# Learning an Interface One Change at a Time: A Minibinder Against a Winged Helix-Turn-Helix Domain

The target is a winged helix-turn-helix domain-containing protein from Massilia.

Target sequence: MDDKDDKDDKDDDKAGRMDEGIAVKVRLLRGGKIAMGPGKADLLDAIGRTGSISAAARAMGMSYRRAWLLVDIMNRSFGAPLVRSAAGGSRGGGAKVTATGMQVLTHYRAMQAAASAAAGPHAAALSKLLRPGD

Starting minibinder sequence: EADISKYMLNTGGPNRKAMKEWLKKEAGEDPDEVDEEDEDEEYDEELDKAFMKAMKKALKKIFKKEGLSTKALDFFDQ

Backbone model:
């Protein structure tokens, strides 16, 4: 995160100043249910980083029950599981992102980035319409 | 030592069935119908503790039946 910019909320659009644009939330739907979205993608990423569902939940400030539900849903939303068990976690309960999970995460992040880029000019135009800082 | 991750992710195993039924009965949740992307969902510490206790109970039955040490289930003691 680059925070070189001052947090001054004067006449600039500080109230609207963001770190490089807008936040775009994209959800992939299947049969009226969310197959993939920002929270599931972040959880999948955190599992890959930490090697554990519980550690991933902690890193995200998420209850273990919620993380379990999201993993269960993800593992049944695609043609193959996205998360699998992995031996050798420090206390047992290790988990890994599968090859399918990595493909899903890669494409989801690319889709999110593409949507964000396409929204950029409109976000800039809206920023100019925001109330000026006092 | 037993690897509990296998039992936590076993979608066809008795643990998933037990936990799905627990969620429907005790939390009013269907794992197949929950929208978990909504950021305004409130963290319910008591529900999470009850879930972990129910999970430990379900796994304890399985581990005893399979002759496995239940020490790994201390994971659920929060």
């Amino acid at each position: 995160m680059d925070d070189k910019d001052d947090k001054d909320d004067k006449d600039d659009d500080k109230a609207g100043r963001m770190d490089e644009g807008i936040a775009v939330k994209v959800r992939l739907l299947r049969g009226g249910k969310i197959a993939m979205g920002p929270g599931k993608a972040d959880l999948l990423d955190a599992i890959g980083r930490t090697g554990s569902i519980s550690a991933a939940a902690r890193a995200m400030g998420m209850s273990y029950r919620r993380a379990w539900l999201l993993v269960d849903i993800m593992n049944r939303s695609f043609g193959a599981p996205l998360v699998r068990s992995a031996a050798g976690g420090s206390r047992g309960g290790g988990a890994k992102v599968t090859a399918t999970g990595m493909q899903v995460l890669t494409h989801y992040r690319a889709m999110q980035a593409a949507a964000s880029a396409a929204a950029g000019p409109h976000a800039a135009a809206l920023s100019k319409l925001l109330r000026p800082g006092d | 030592e037993a690897d509990i991750s296998k039992y936590m992710l076993n979608t066809g195993g008795p643990n998933r069935k037990a936990m799905k039924e627990w969620l429907k009965k005790e939390a009013g949740e269907d794992p197949d119908e929950v929208d978990e992307e909504d950021e305004d969902e409130e963290y319910d510490e008591e529900l999470d503790k009850a879930f972990m206790k129910a999970m430990k109970k379900a796994l304890k039955k399985i581990f005893k039946k399979e002759g496995l040490s239940t020490k790994a289930l201390d994971f659920f003691d929060q």

The structures and the binding outcomes described here are all computed, not measured, and any of them could be wrong.

## Step 1: Met19 to His, Glu29 to Asp

This step changes Met19, in the binder's second helix, to His, and Glu29, in the long loop that follows, to Asp. The double variant is a far poorer predicted binder, so the starting design remains the working design. There, Met19 lies against the target's Trp68, and Glu29 forms a salt bridge with the target's Arg65. The variant has no reliable modelled pose, so its new contacts are unknown. One possible reason is that His is more polar than Met and suits the aromatic Trp68 less well. The two changes were made together, so the blame cannot be divided.

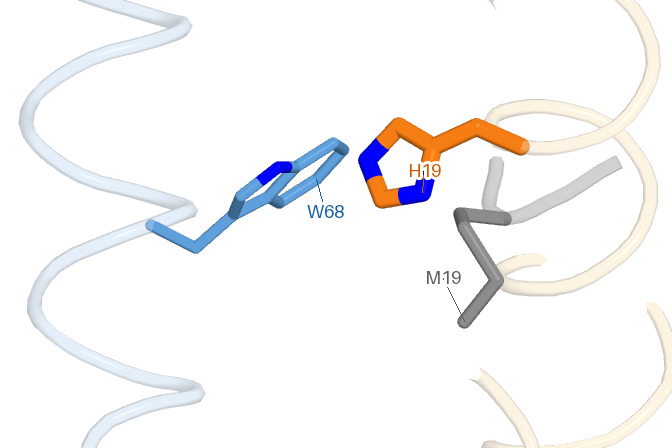
Met19 to His, laid onto the earlier design's pose, with the target's Trp68; the old side chain is gray, the new one orange and the target residue blue. These views use one predicted model apiece and draw its polar contacts as dashes; only those that persist from model to model count as bonds in the text.

## Step 2: Pro31 to Ala, Glu37 to Asp, Tyr43 to Glu

All three changes fall in the binder's long loop. Together they are predicted to impair binding severely, and the working design stays as it was. In it, Pro31 sits against the target's Leu69, Glu37 against Arg27 and Tyr43 against Ser63. No trustworthy pose is available for the variant. Tyr43 to Glu swaps an aromatic ring for a charge, which may cost packing, but the step does not isolate that change from the other two.

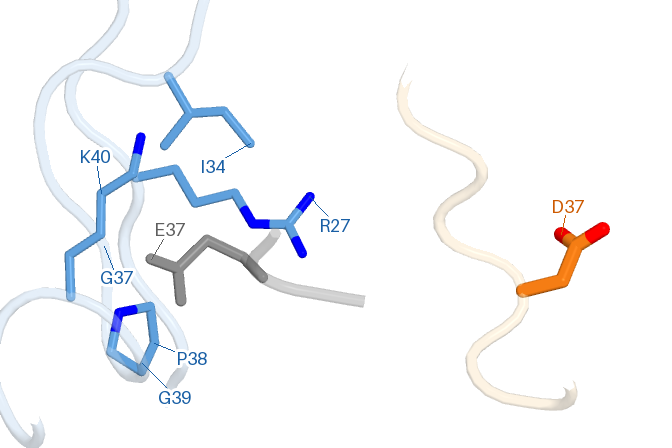
Glu37 to Asp, laid onto the earlier design's pose, with the target's Arg27, Ile34 and Lys40 among the residues drawn.

## Step 3: Pro31 to Ile, Glu37 to Val, Phe51 to His

Here two loop residues change along with Phe51, which sits in the third helix. The result is a poorer predicted binder, and none of the changes is kept. In the working design, Phe51 packs against the target's Tyr64, Arg65 and Trp68, while Pro31 meets Leu69 and Glu37 meets Arg27. The variant's own contacts cannot be read with confidence. Val at 37 carries no charge to offer the positive Arg27, which may contribute to the loss.

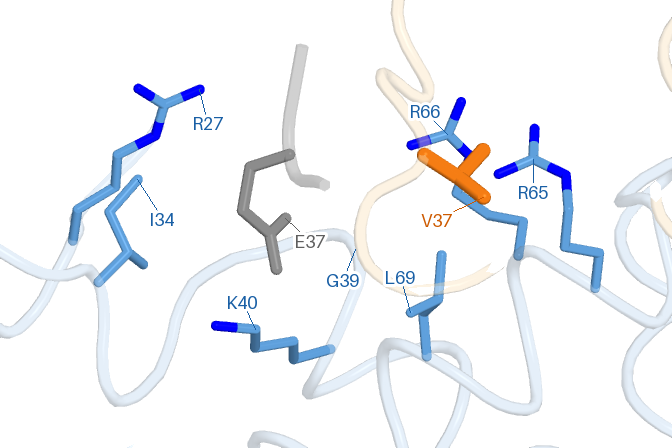
Glu37 to Val, laid onto the earlier design's pose, with the target's Arg27, Ile34, Arg65 and Arg66 among the residues drawn.

## Step 4: Val34 to Tyr, Glu37 to Trp, Asp48 to Tyr

This step places three aromatic residues at once, two in the loop and one in the third helix. It yields a far poorer predicted binder, and the working design is unchanged. The original Val34 packs on the target's Ile73 and Glu37 on Arg27. Asp48 touches Ser63, and its side chain hydrogen-bonds to the backbone of Tyr64 and Arg65. The model gives no dependable placement for the new rings. Two of the changes remove a negative charge close to target arginines, a plausible part of the cost.

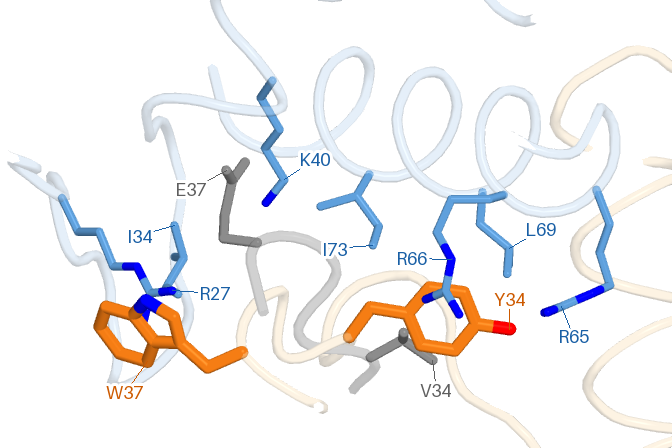
Glu37 to Trp and Val34 to Tyr, laid onto the earlier design's pose, with the target's Arg27, Arg65, Leu69 and Ile73 among the residues drawn.

## Step 5: Asp3 to Leu, Glu33 to Lys

Asp3 lies in the loop before the first helix, and Glu33 in the long loop. Changing both is predicted to leave binding about the same, and the working design is retained. Asp3 makes only slight contact with the target, near Ala86 and Gly92, and Leu3 finds no steady partner. Glu33 forms a salt bridge with the target's Lys33, which Lys at 33 gives up. The binder also shifts: Met8 now packs on Trp68, and Asp48 gains a salt bridge with Arg65. These gains may offset the lost charge pair.

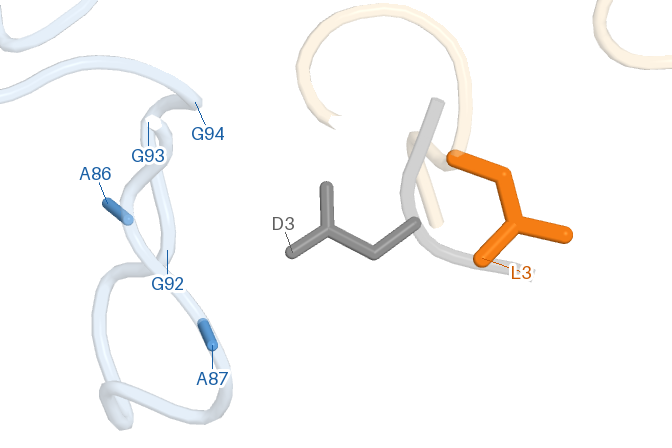
Asp3 to Leu, with the target's Ala86, Ala87, Gly92, Gly93 and Gly94.

## Step 6: Ser5 to Met

A single change in the first helix replaces the small, polar Ser5 with Met. The variant is a better predicted binder and becomes the working design, so Met5 is carried forward. Ser5 rests on the target's Gly93 and Gly94; Met5 packs on Ser85 and Gly93. Elsewhere, Thr11 gains contact with Arg76 and Arg16 with Asp72, while Leu9 loses its contacts with Ile53 and Ser85. Because the change stands alone, the predicted gain belongs to it, probably because the longer, greasier side chain can cover more of the target's surface.

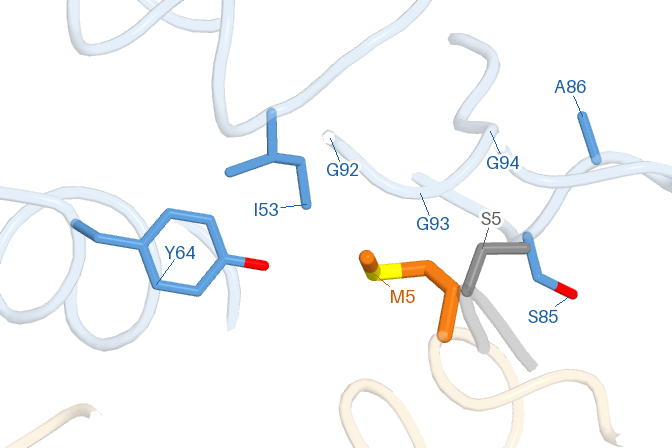
Ser5 to Met, with the target's Ser85, Gly92, Gly93 and Gly94 among the residues drawn.

## Step 7: Asp3 to Asn, Tyr43 to Glu

The working design, now with Met5, takes one change in its opening loop and one in its long loop. The pair is predicted to impair binding severely, and neither is kept. Asp3 only grazes the target's Ser85, whereas Tyr43 packs on Met62 and Ser63. The variant's pose is too uncertain to interpret. Glu is charged and lacks the ring that Tyr43 sets against Met62, so losing that packing is a reasonable suspicion, though Asp3 changes at the same time.

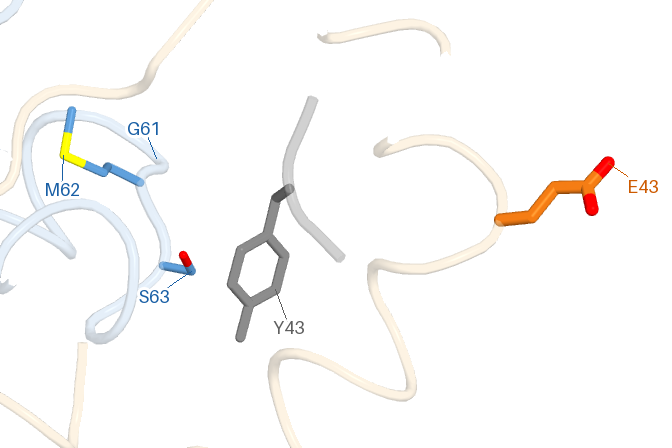
Tyr43 to Glu, laid onto the earlier design's pose, with the target's Gly61, Met62 and Ser63.

## Step 8: Glu39 to Val, Tyr43 to Phe, Phe75 to Leu

Two loop residues and one in the binder's fourth helix change together. The outcome is a far poorer predicted binder, and the working design stands. Before the changes, the side chain of Glu39 hydrogen-bonds to the backbone of the target's Gly39, Tyr43 packs on Met62 and Ser63, and Phe75 packs on Tyr64 and Gly92. The variant offers no firm pose for comparison. Val cannot make the hydrogen bond that Glu39 makes, which may explain some of the loss.

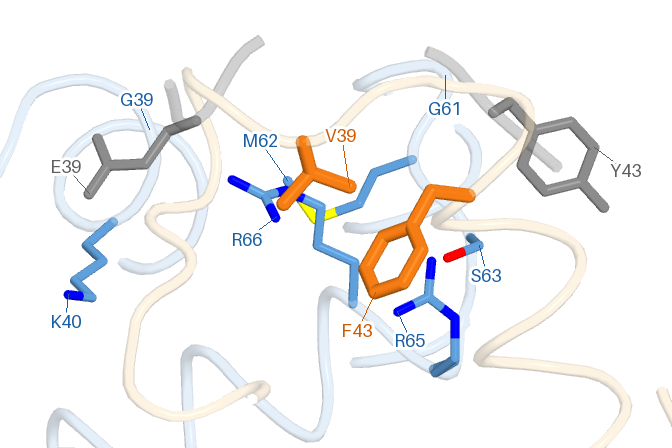
Glu39 to Val and Tyr43 to Phe, laid onto the earlier design's pose, with the target's Gly39, Met62, Ser63 and Arg66 among the residues drawn.

## Step 9: Lys6 to Gln, Leu9 to Tyr, Glu39 to Asp

Lys6 and Leu9 sit in the first helix, Glu39 in the long loop. This trio is predicted to impair binding by a large margin, so the working design does not move. Lys6 has only a light touch on the target's Ser85. Leu9 packs on Val83 and Arg84, and Glu39 keeps its hydrogen bond to the backbone of Gly39. How the new residues sit is unclear. Tyr is bulkier and more polar than Leu, and may fit poorly beside Val83.

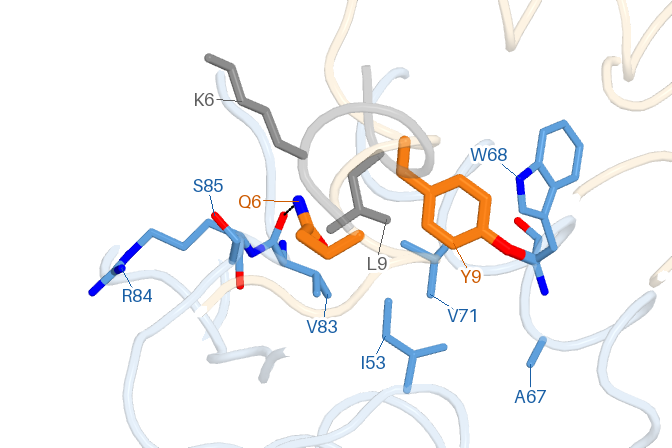
Leu9 to Tyr and Lys6 to Gln, with the target's Ile53, Trp68, Val83 and Arg84 among the residues drawn.

## Step 10: Met8 to Phe

This single change puts an aromatic ring in the first helix. The variant is a far poorer predicted binder, and Met8 stays in the working design. Met8 packs on the target's Tyr64, and its backbone hydrogen-bonds to Trp68. Phe8 keeps both features and adds packing on Ile53 and Trp68, and Leu23 also gains contact with Trp68. The listed contacts therefore do not explain the loss. The lesson is a caution: more modelled contacts need not mean better predicted binding.

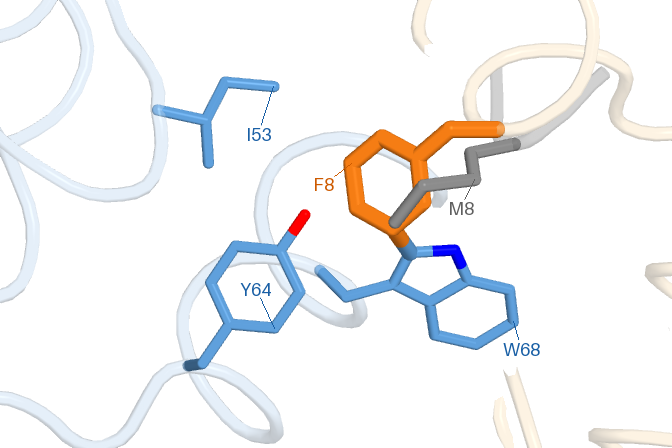
Met8 to Phe, with the target's Ile53, Tyr64 and Trp68.

## Step 11: Met8 to Ile, Pro31 to Glu, Glu41 to Lys

One change falls in the first helix and two in the long loop. Together they give a far poorer predicted binder, and none is adopted. In the working design, Met8 packs on the target's Tyr64, Pro31 packs on Leu69, and Glu41 forms a salt bridge with Arg66. The variant's pose cannot be trusted. Lys41 would bring a positive charge toward the positive Arg66, a likely source of repulsion, but the other two changes may matter as much.

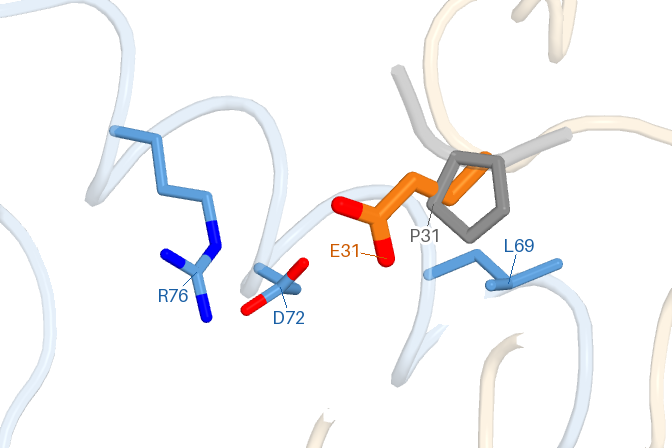
Pro31 to Glu, with the target's Leu69, Asp72 and Arg76.

## Step 12: Asn15 to Phe, Asp38 to Glu

Asn15 is in the second helix and Asp38 in the long loop. The double change is a better predicted binder and becomes the working design, carrying Phe15 and Glu38 forward alongside Met5. Asn15 has no steady contact with the target, but Phe15 packs on Trp68. Asp38 only skims Arg66, and Glu38 holds nothing steadily. Met55 gains packing on Tyr64, while Leu23 and Asp48 each lose some contacts. The new aromatic contact with Trp68 is the likelier source of the gain, though the step does not separate the two changes.

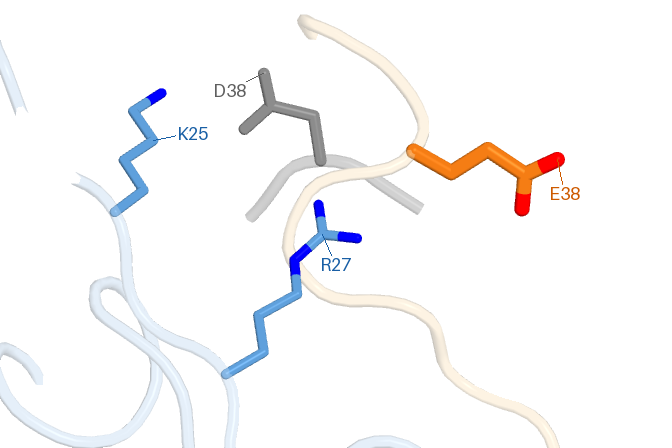
Asp38 to Glu, with the target's Lys25 and Arg27.

## Step 13: Leu23 to Ala, Glu36 to Arg

This step trims Leu23, in the second helix, and reverses the charge of Glu36, in the long loop. Predicted binding is about the same, and the working design keeps Leu23 and Glu36. Both residues make only faint contact there: Leu23 near the target's Arg65, Trp68 and Leu69, Glu36 near Ile34 and Lys40. Their replacements hold no steady contact. Glu38 gains packing on Gly39, and Asp48 a hydrogen bond to Ser63. With so little contact to lose, a small effect is unsurprising.

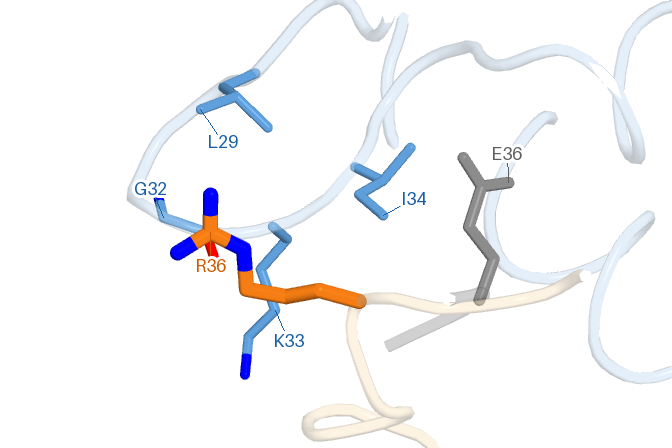
Glu36 to Arg, with the old binder laid onto the new pose and the target's Leu29, Gly32, Lys33 and Ile34.

## Step 14: Met8 to Arg, Leu9 to Phe

Two neighbors in the first helix change together. The pair is predicted to impair binding severely, and the working design is untouched. Met8 packs on the target's Tyr64, with its backbone hydrogen-bonded to Trp68, and Leu9 packs on Val83 and Arg84. The variant's arrangement is not resolved. Arg8 puts a positive charge where a greasy side chain meets an aromatic one, which may be unfavorable, but Phe9 could also contribute.

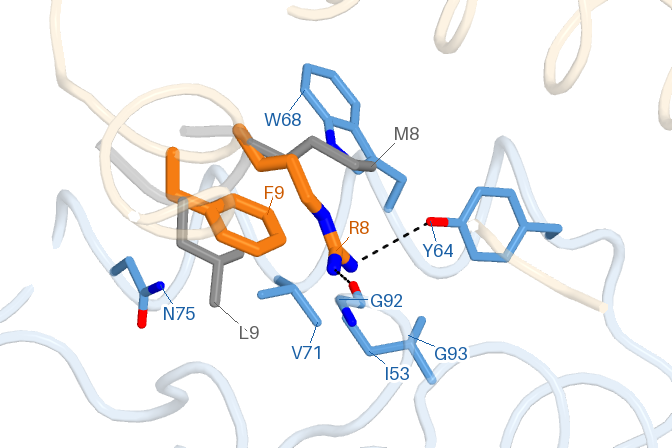
Leu9 to Phe and Met8 to Arg, with the target's Ile53, Tyr64, Trp68 and Gly92 among the residues drawn.

## Step 15: Gly12 to Lys, Glu37 to Asp, Glu38 to Asp

Gly12 lies in the loop between the first two helices; the other two residues are neighbors in the long loop. The triple change is a better predicted binder and becomes the working design, with Lys12, Asp37 and Asp38 carried forward. Lys12, like Gly12, has no steady target contact. Asp37 keeps the salt bridge to the target's Arg27 and adds packing on Ile34. Asp38 packs on Pro38 and Gly39, and its side chain hydrogen-bonds to the backbone of Gly39. The backbones of both Asp residues hydrogen-bond to Arg66. The shorter acids may let the loop settle closer, but the gain belongs to the three changes jointly.

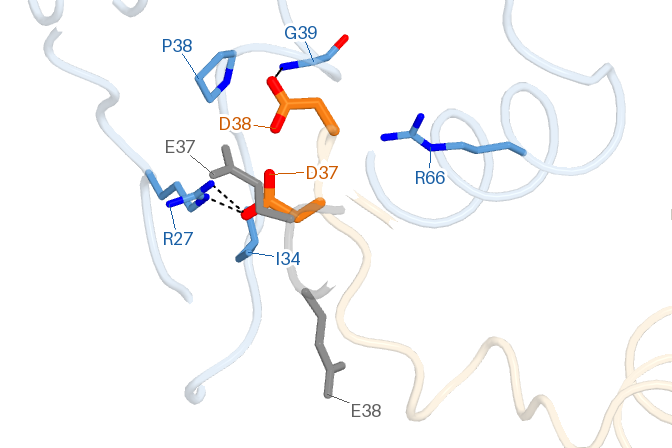
Glu38 to Asp and Glu37 to Asp, with the old binder laid onto the new pose and the target's Arg27, Ile34, Pro38, Gly39 and Arg66.

## Step 16: Leu9 to Ile, Arg16 to Ile, Phe75 to Met

These changes touch the first, second and fourth helices. The variant is a poorer predicted binder, and the working design remains. Ile9 still packs on the target's Val83 and Arg84, trading Ile53 for Ser85. Ile16 keeps contact with Trp68 and Asp72 but loses Arg16's salt bridge with Asp72. Met75 leaves Ser54, Tyr64 and Gly92 for Arg91. The pose also shifts, and Asp3 loses its hydrogen bond to Ser85. The missing charge pair at Asp72 is one plausible cost, although Lys20 now forms a salt bridge there.

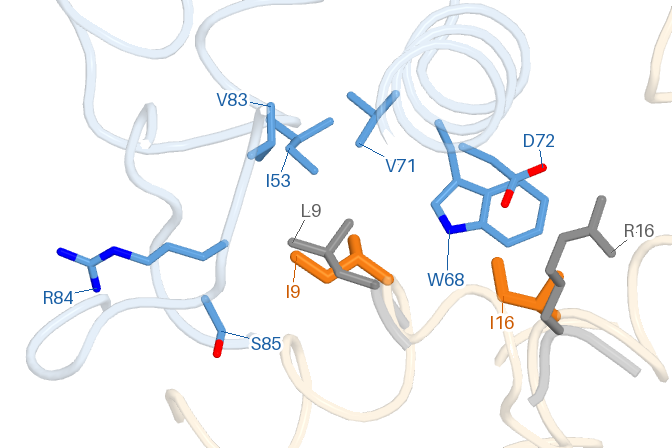
Leu9 to Ile and Arg16 to Ile, with the target's Ile53, Trp68, Asp72 and Val83 among the residues drawn.

## Step 17: Asp3 to Gln

A single change in the opening loop replaces an acid with a neutral, longer side chain. It is predicted to impair binding, and Asp3 is kept. In the working design Asp3 hydrogen-bonds to the target's Ser85; Gln3 has no steady contact. Glu39 gains a salt bridge with Arg27, which evidently does not compensate in the prediction. Losing the bond to Ser85 is the simplest explanation.

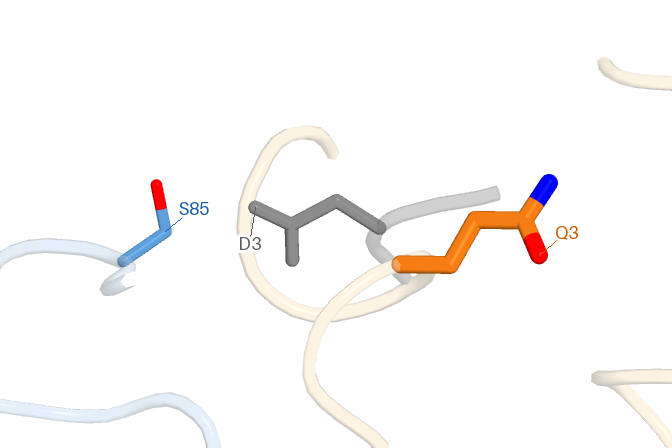
Asp3 to Gln, with the target's Ser85.

## The Final Design

The best design is the one adopted at step 15, a far better predicted binder than the start. It differs from the start by Met5, Lys12, Phe15 and Asp37; residue 38 has returned to Asp.

Final minibinder sequence: EADIMKYMLNTKGPFRKAMKEWLKKEAGEDPDEVDEDDEDEEYDEELDKAFMKAMKKALKKIFKKEGLSTKALDFFDQ

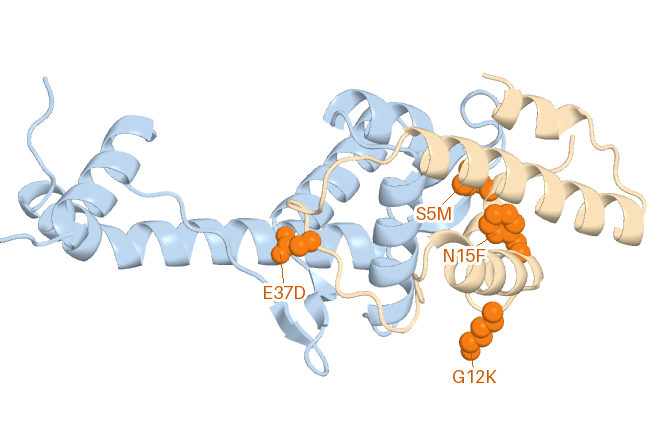
The whole final complex, target pale blue and binder pale orange, with the side chains that differ from the start shown as orange spheres.

## What This Target Wants from a Binder

The predictions favor a greasy patch around the target's Tyr64 and Trp68. Met8, Phe15, Met19, Phe51 and Met55 meet it in the final design. Met8 is the best tested: Phe alone is much poorer, and Ile and Arg each appear in failing groups. At position 5, Met is favored over Ser by a single change. Position 9 appears to want Leu beside Val83, since Tyr, Phe and Ile all occur in poorer variants, though never alone.

The long loop favors acids facing the target's basic residues. Asp37 pairs with Arg27, and Val or Trp there appears only in losing groups. Asp37 itself appears in both a losing and a winning group, so its partners matter. Acids are not needed everywhere: reversing the charge at 33 or 36, each time with a second change, leaves the prediction about level. In the same loop, Pro31 and Tyr43 are best left alone for now, because every group that replaces them does worse.

At position 3, Asp is favored once it hydrogen-bonds to Ser85; earlier, when its contact was slight, Leu there did no clear harm in a pair. Arg16, opposite Asp72, also looks worth keeping, on thinner evidence.

What to avoid, on these predictions, is polar or charged groups against the aromatic patch, positive charge near Arg66, and the assumption that extra contacts guarantee a gain. Where changes came together, test them singly before trusting the lesson.